# Minibinder variants against a metallopeptidase domain-containing protein

The target was a metallopeptidase domain-containing protein from a Candidatus Aenigmatarchaeota archaeon.

Target sequence: MNFFEQEFAKADDFTKLFDLVKLCVNEVLGRSRAGIMLGLSPLGTSPQGFIGAYHQLGSNLIVLNESLLQRIGRQRPELLKHHVFHLLLHEYVHSLGIVDEQSTRLLTEAVTEKVFGPEHILSMVAKNFEKYLPDLRHAPADFQPPEQAHITLLDSFGQEDVGYIG

Starting binder sequence: MSLKEIVKKLMKKYQKEFSKLSEKERLKSLQNPPIYKIDFGGNILYISLIQDPNKDIVYANVYKPDGSGVFLAKLDKGKLKIKEQ

In silico complex, binder last:
């Protein structure tokens, strides 16, 4: 088991998982962006479509849709970490200044495949996320969250208000 | 003045400014968090500030122009915690 697979298996919270996302991107692309914090927000899961995460261009925040994570945790808990990795990777690539959705998707797939191999579950999720979550949409760069939605920030100083991954 | 003291002063200033915002303005401020550019000893650094919308806690991310991190700071009820990066 290589270093990246060992670190994926060890990641027991979202901030550690995001640290691994950043290492994967640096390994493949030679790029990094410090200063990004994670948040959770209950943005809903509508059959008409919903977003999994968002990153507003120029911000230092990536927000995961807590409603989606709770849904995956109930239906496919064994894939929760893989889906969160994919969502974080997609938004992190945006944070590097890549605003085109097709380019972001291709880079996300390439990073995942180069690090884990094309047959790995992470690569399958990256290539086929609509198949796994057919109502999922990627947030546009100008996405505005609902005015009443709150954001719970995740920090790396402790486990005070952190979302759990088992 | 040390870098950590400069960052703490900015965090306290932002915390005060944030406390004066309406609830709607606080949610909008998370979409456009302030980023400061400073020159510290001939080195350009960026300091990004994020206020927890639900708690009286401010975070600062200090990083270089190439995107590499220097440290993360948390200010909670006057208590500063630092995590080197």

All structures and outcomes described here were predicted computationally, not measured in experiments.

## The strands and loops facing target L153–D161

The modeled complex suggested that K74Y with K83E greatly loosened binding relative to the starting design, the first incumbent. Binder K74 had formed a salt bridge with target D155, binder K83 had hydrogen-bonded to target S156, and both had rested against target F157. The variant could not be placed reliably. Removing two positive charges near an acidic loop may have been responsible, but the mutations were not separated.

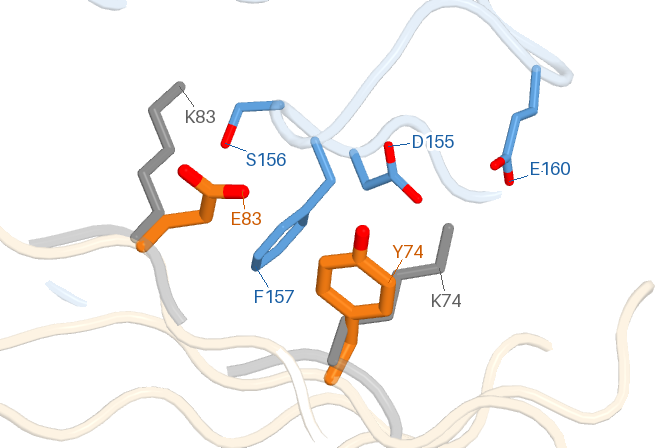
K74Y and K83E, overlaid on the earlier pose near target D155, S156 and F157, with old side chains gray, new ones orange and target residues blue. In every panel, a dashed line is a polar contact in that particular model; only those that persist from model to model count as bonds in the text.

The K55R and S68T variant was predicted to bind about as strongly as the incumbent, which was retained. Binder K55 had paired with target D161, whereas arginine only grazed target L153 and D155, suggesting that this salt bridge was dispensable. Binder position 68 remained marginal beside target A34.

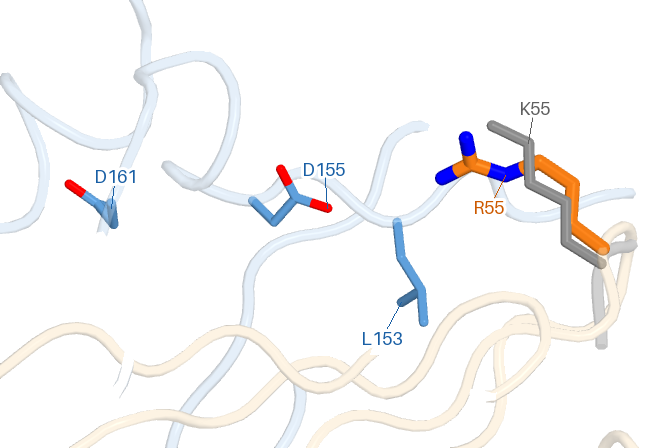
K55R beside target L153, D155 and D161.

According to the prediction, the Y59R variant bound far worse than the incumbent. On binder strand 3, Y59 had packed against target M37, L153, D155 and F157 and hydrogen-bonded to the aspartate. Arginine gave no dependable binding geometry, perhaps because a flexible, charged chain could not replace a ring on this largely hydrophobic patch.

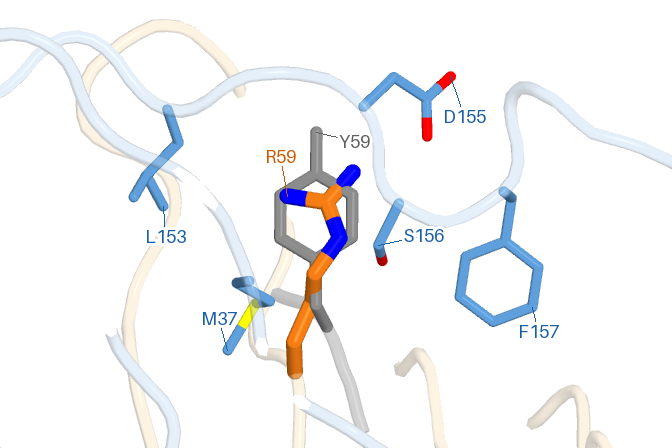
Y59R among target M37, L153, D155 and F157.

## Helix 2 and the face of the sheet

Modeling indicated that L30V with P33N tightened binding, and this variant became the incumbent. Binder L30 had packed against target I151, while the smaller valine only brushed target L61 and L153. In the following binder loop, P33 had rested on target S59, while asparagine lightly touched target S59 and N60. Binder Q31 also lost its packing against target Q56. These lighter contacts did not explain the gain.

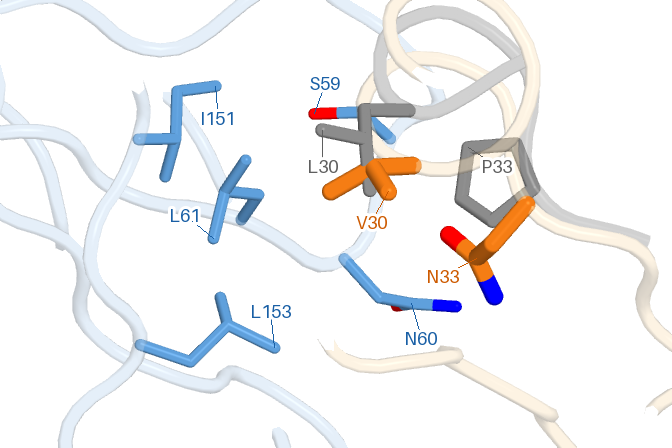
L30V and P33N near target S59, N60, L61, I151 and L153.

E23D with L72H gave weaker predicted binding than the incumbent. Binder position 23 made no lasting contact in either form. On binder strand 4, L72 had packed against target F157; histidine instead hydrogen-bonded to target S32 and Y164 and lay against target A34 and Y164. The binder shifted, and the new contacts apparently did not compensate for the original arrangement.

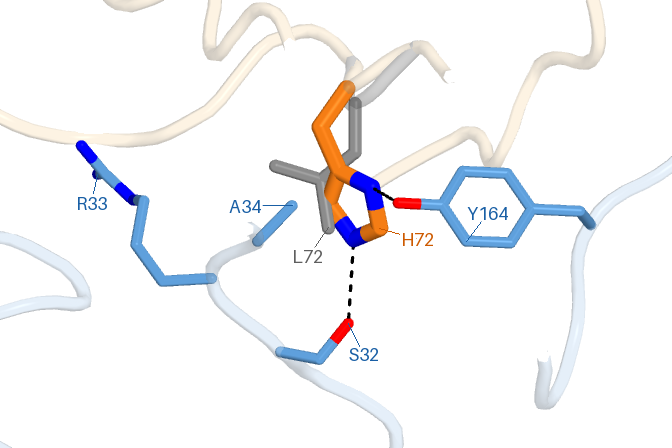
L72H near target S32, A34 and Y164, with the old binder overlaid on the new pose.

The E23A and Y59S variant was predicted to bind far worse than the incumbent, and no reliable pose emerged. Binder E23 had no stable target contact, whereas serine at position 59 was probably too small to span target M37, L153 and F157. Together with Y59R, this suggested a need for the aromatic ring.

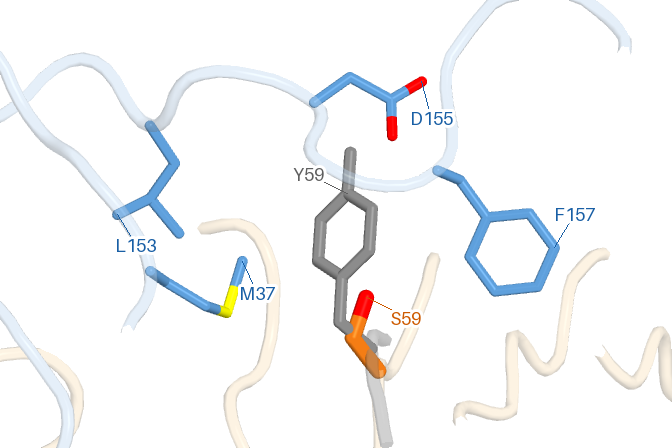
Y59S among target M37, L153, D155 and F157.

In the modeled complex, K24P with I82V left binding essentially unchanged, and the incumbent stood. Proline removed the packing and salt bridge between binder K24 and target E147, suggesting that this charge pair contributed little. Both residues at binder position 82 only skimmed target F157.

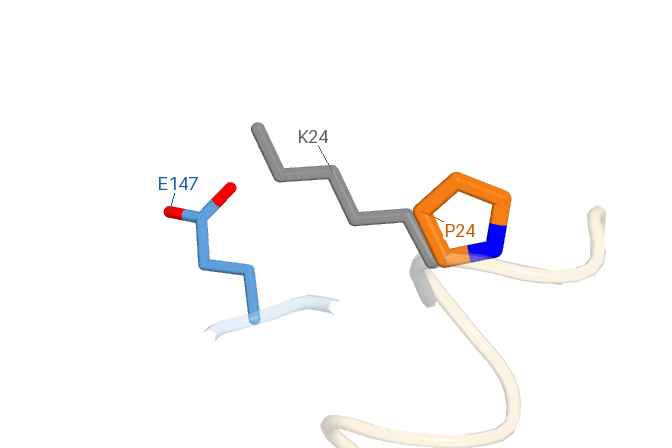
K24P beside target E147.

The binder carrying I35F and Y63I was computed to bind more weakly than the incumbent. Binder I35 had grazed target G58 and N60, and phenylalanine reached only the latter. Binder I63 still packed against target A34 and G35. A flat tyrosine may have covered these small residues better than a branched chain, although neither mutation was tested alone.

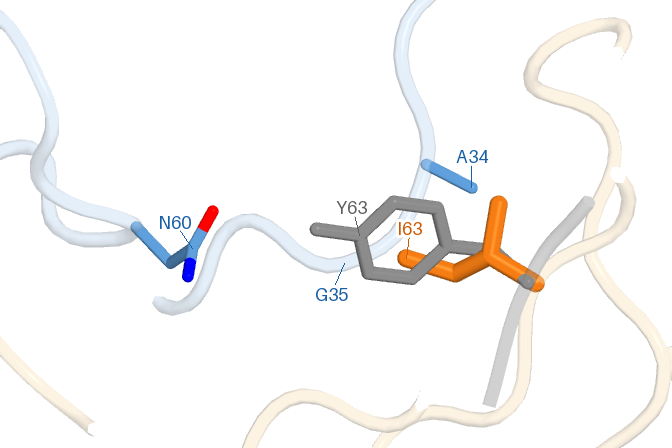
Y63I near target A34, G35 and N60.

According to the prediction, the L27I and N61T variant bound much like the incumbent and was not kept. Binder position 27 held on to target Q148 but lost target I151, while threonine at position 61 added target A34 to an existing contact with target G35. Elsewhere, binder I35 gained packing against target N60, and binder K83 lost its bond to the backbone of target S156. These changes may have offset one another.

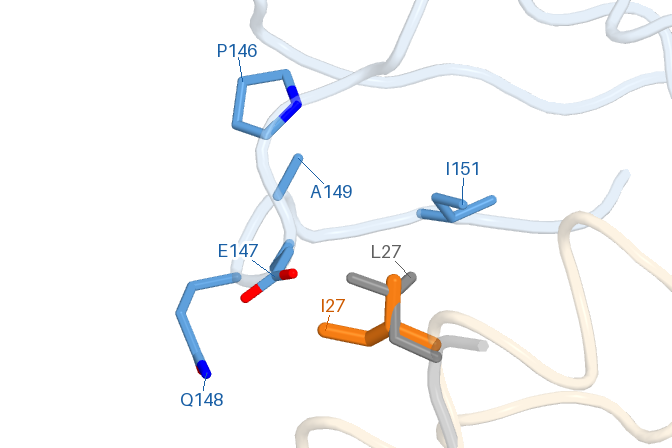
L27I beside target P146–A149 and I151.

## Strands 4 and 5 and the flanking helix

The model suggested that A73R with K83G greatly loosened binding relative to the incumbent, leaving no trustworthy pose. Binder A73 had scarcely reached target F157, while binder K83 had packed against it and hydrogen-bonded to target S156. Glycine removed that side chain and may have destabilized the strand, but the bulky arginine could also have contributed.

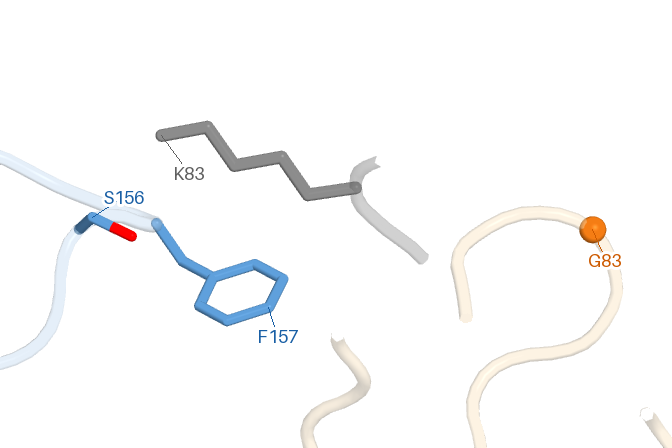
K83G near target S156 and F157, with the variant overlaid on the earlier pose.

Q31M with G67Y was expected to bind more weakly than the incumbent. Methionine turned the glancing contacts of binder Q31 into packing against target Y54 and I151. Binder Y67 kept the backbone hydrogen bond with target A34 and added contact with target R33, although binder K83 lost its bond to the backbone of target S156. Extra packing was thus insufficient, possibly because the loop favored glycine's backbone freedom.

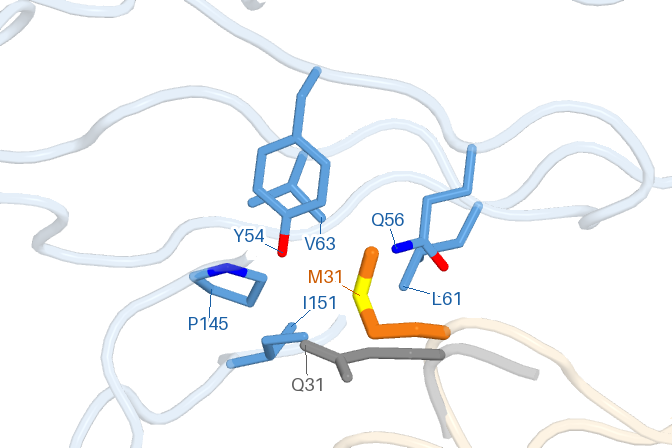
Q31M near target Y54, Q56, P145 and I151.

K83E alone was predicted to bind about as well as the incumbent and was not adopted. Glutamate lost the hydrogen bonds to target S156 but still lay against target F157. This tolerance implicated K74Y, or the combination, in the first variant's large loss, although the binder background had since changed.

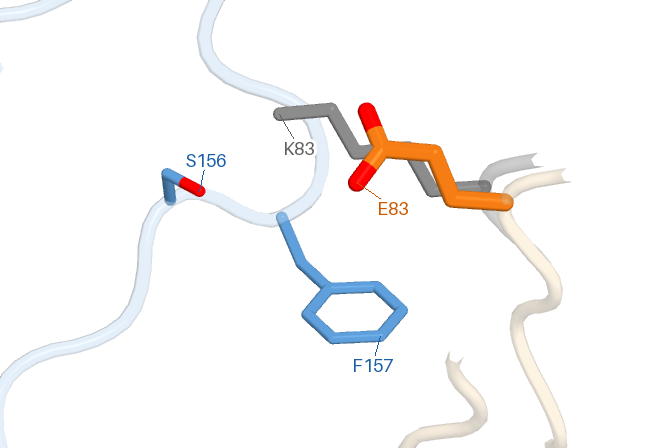
K83E beside target S156 and F157.

Modeling suggested that E23K with L27I did not appreciably change binding, so the incumbent remained. Binder position 23 stayed free of lasting contacts despite the charge reversal. Binder L27 had packed against target Q148 and I151, whereas isoleucine only brushed target E147, A149 and I151, again suggesting latitude at this edge.

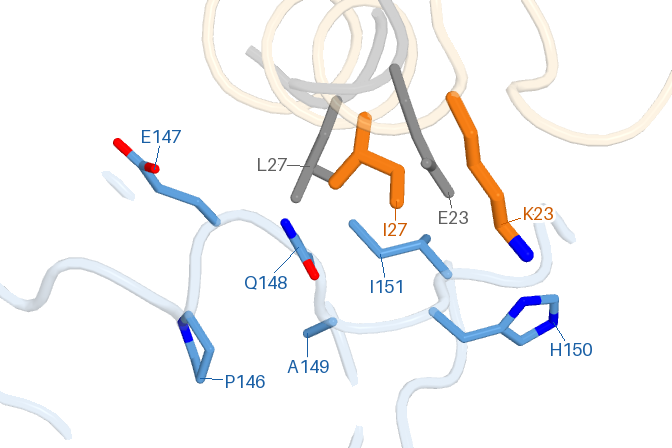
E23K and L27I with target P146–I151.

The L72K and Q85E variant was predicted to bind far more strongly than the incumbent and replaced it. Binder K72 preserved leucine's packing against target F157 and added hydrogen bonds to the side chain and backbone of target S156. Unlike histidine, lysine apparently offered both a hydrocarbon stem for the ring and a donor that reached the serine. Binder E85, like Q85, made no persistent contact, making L72K the likelier cause, though it was not isolated.

Elsewhere, binder K28 gained a salt bridge with target E147, and the backbone of binder L49 bonded to target N60. Binder P53 lost its packing against target L153, and binder Y59 its hydrogen bond to target D155.

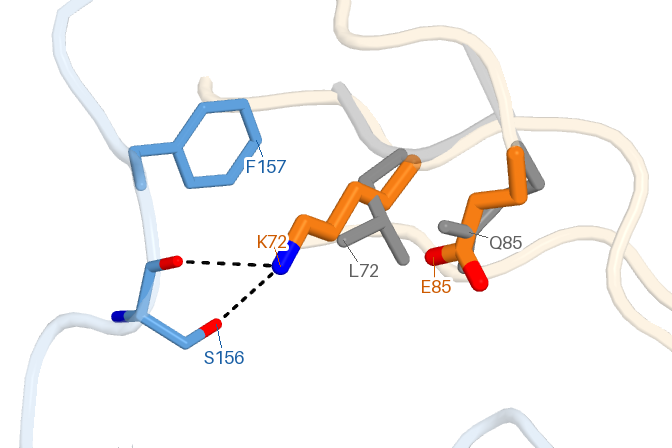
L72K and Q85E with target S156 and F157.

According to the prediction, A73Y bound about as well as the new incumbent and was not retained. Tyrosine, like alanine, only grazed target F157, so its bulk added little there. Binder L27 and Q31 gained packing against target I151 and binder Y59 regained its bond to target D155, while the new contacts of binder K28 and L49 disappeared.

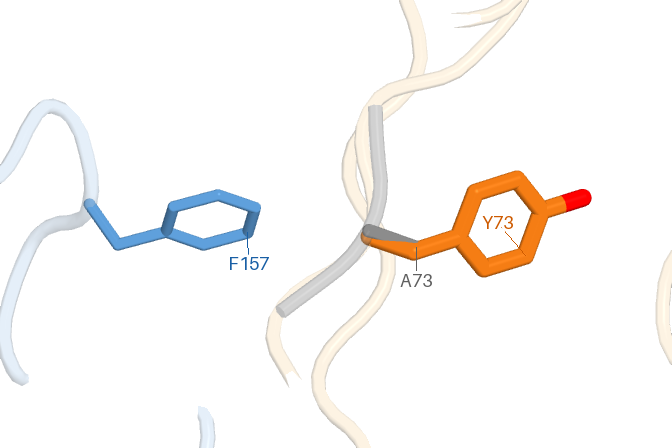
A73Y beside target F157.

The modeled complex indicated that I82M with K83L greatly loosened binding relative to the incumbent. Binder position 82 lost its slight contact with target F157, while leucine at position 83 packed against that ring as lysine had. The contacts of binder K28 and L49 vanished, but they had also done so harmlessly with A73Y. The contacts did not account for so large a loss.

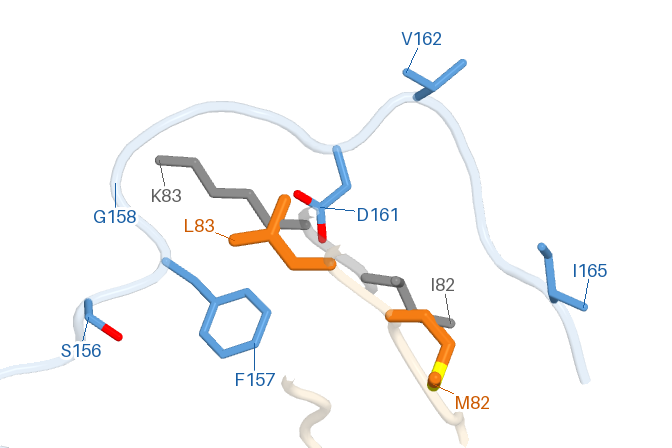
I82M and K83L near target S156, F157, V162 and I165.

## The loops on either side of strand 3

N54S gave about the same predicted binding as the incumbent, which was kept. Binder N54 had hydrogen-bonded to the backbone of target I151, whereas the shorter serine merely brushed target H150. That bond was either dispensable or offset by new contacts, from binder Q31 to target I151 and from binder S48 and Y63 to target N60.

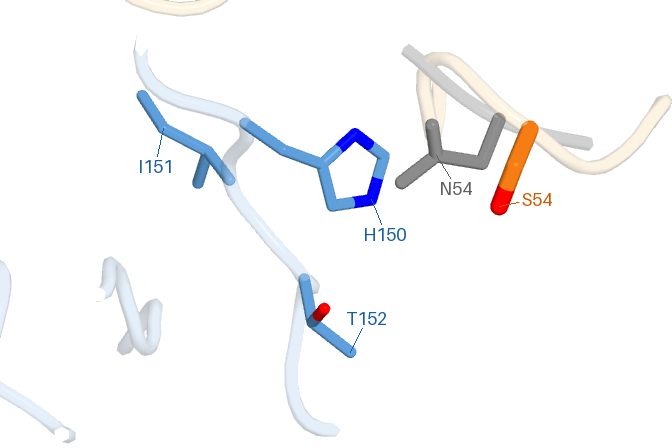
N54S near target H150, I151 and T152.

The S68G variant was predicted to bind better than the incumbent and was carried forward. Glycine, like serine, only skimmed target S32 and A34. Binder Q31 gained packing against target I151, while target N60 gained packing from binder S48 and a hydrogen bond from binder Y63. Backbone bonds from binder L49 and G67 to target N60 and S32, respectively, were lost. Glycine may have relaxed the turn, since the same contact gains had accompanied N54S without benefit.

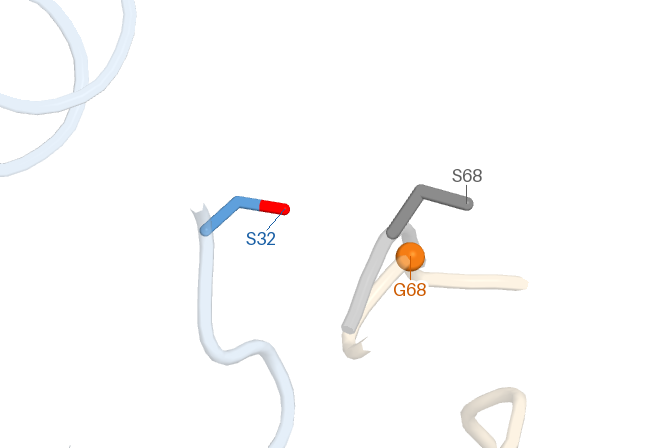
S68G beside target S32.

## The whole interface

The best design carried L30V, P33N, S68G, L72K and Q85E. Its interface was modeled with confidence, and it was predicted to bind far better than the starting design.

Final binder sequence: MSLKEIVKKLMKKYQKEFSKLSEKERLKSVQNNPIYKIDFGGNILYISLIQDPNKDIVYANVYKPDGGGVFKAKLDKGKLKIKEE

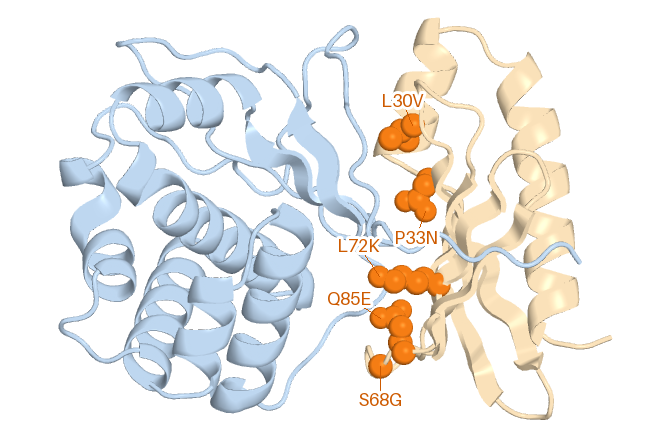
The final complex, with the target pale blue, the binder pale orange and side chains that differ from the start as orange spheres.

The predictions favored an aromatic residue at binder position 59, where tyrosine covered target M37, L153 and F157. They also favored long side chains around target F157: binder K72, K74, K81 and K83 all lay against it, with the first two also reaching target S156 and D155, respectively. Beside target R33–G35, the preferred binder combination was Y63 with glycines at 67 and 68. Binder V30 and N33 were favored as a pair, while binder S48 and I50 contacted target N60 but were never varied.

The predictions disfavored arginine or serine at binder position 59 and, with less certain attribution, the paired changes containing Y63I, G67Y, L72H, K74Y, K83G or K83L. The peripheral polar contacts of binder K24, N54 and K55 appeared replaceable, and added contacts alone did not ensure tighter predicted binding.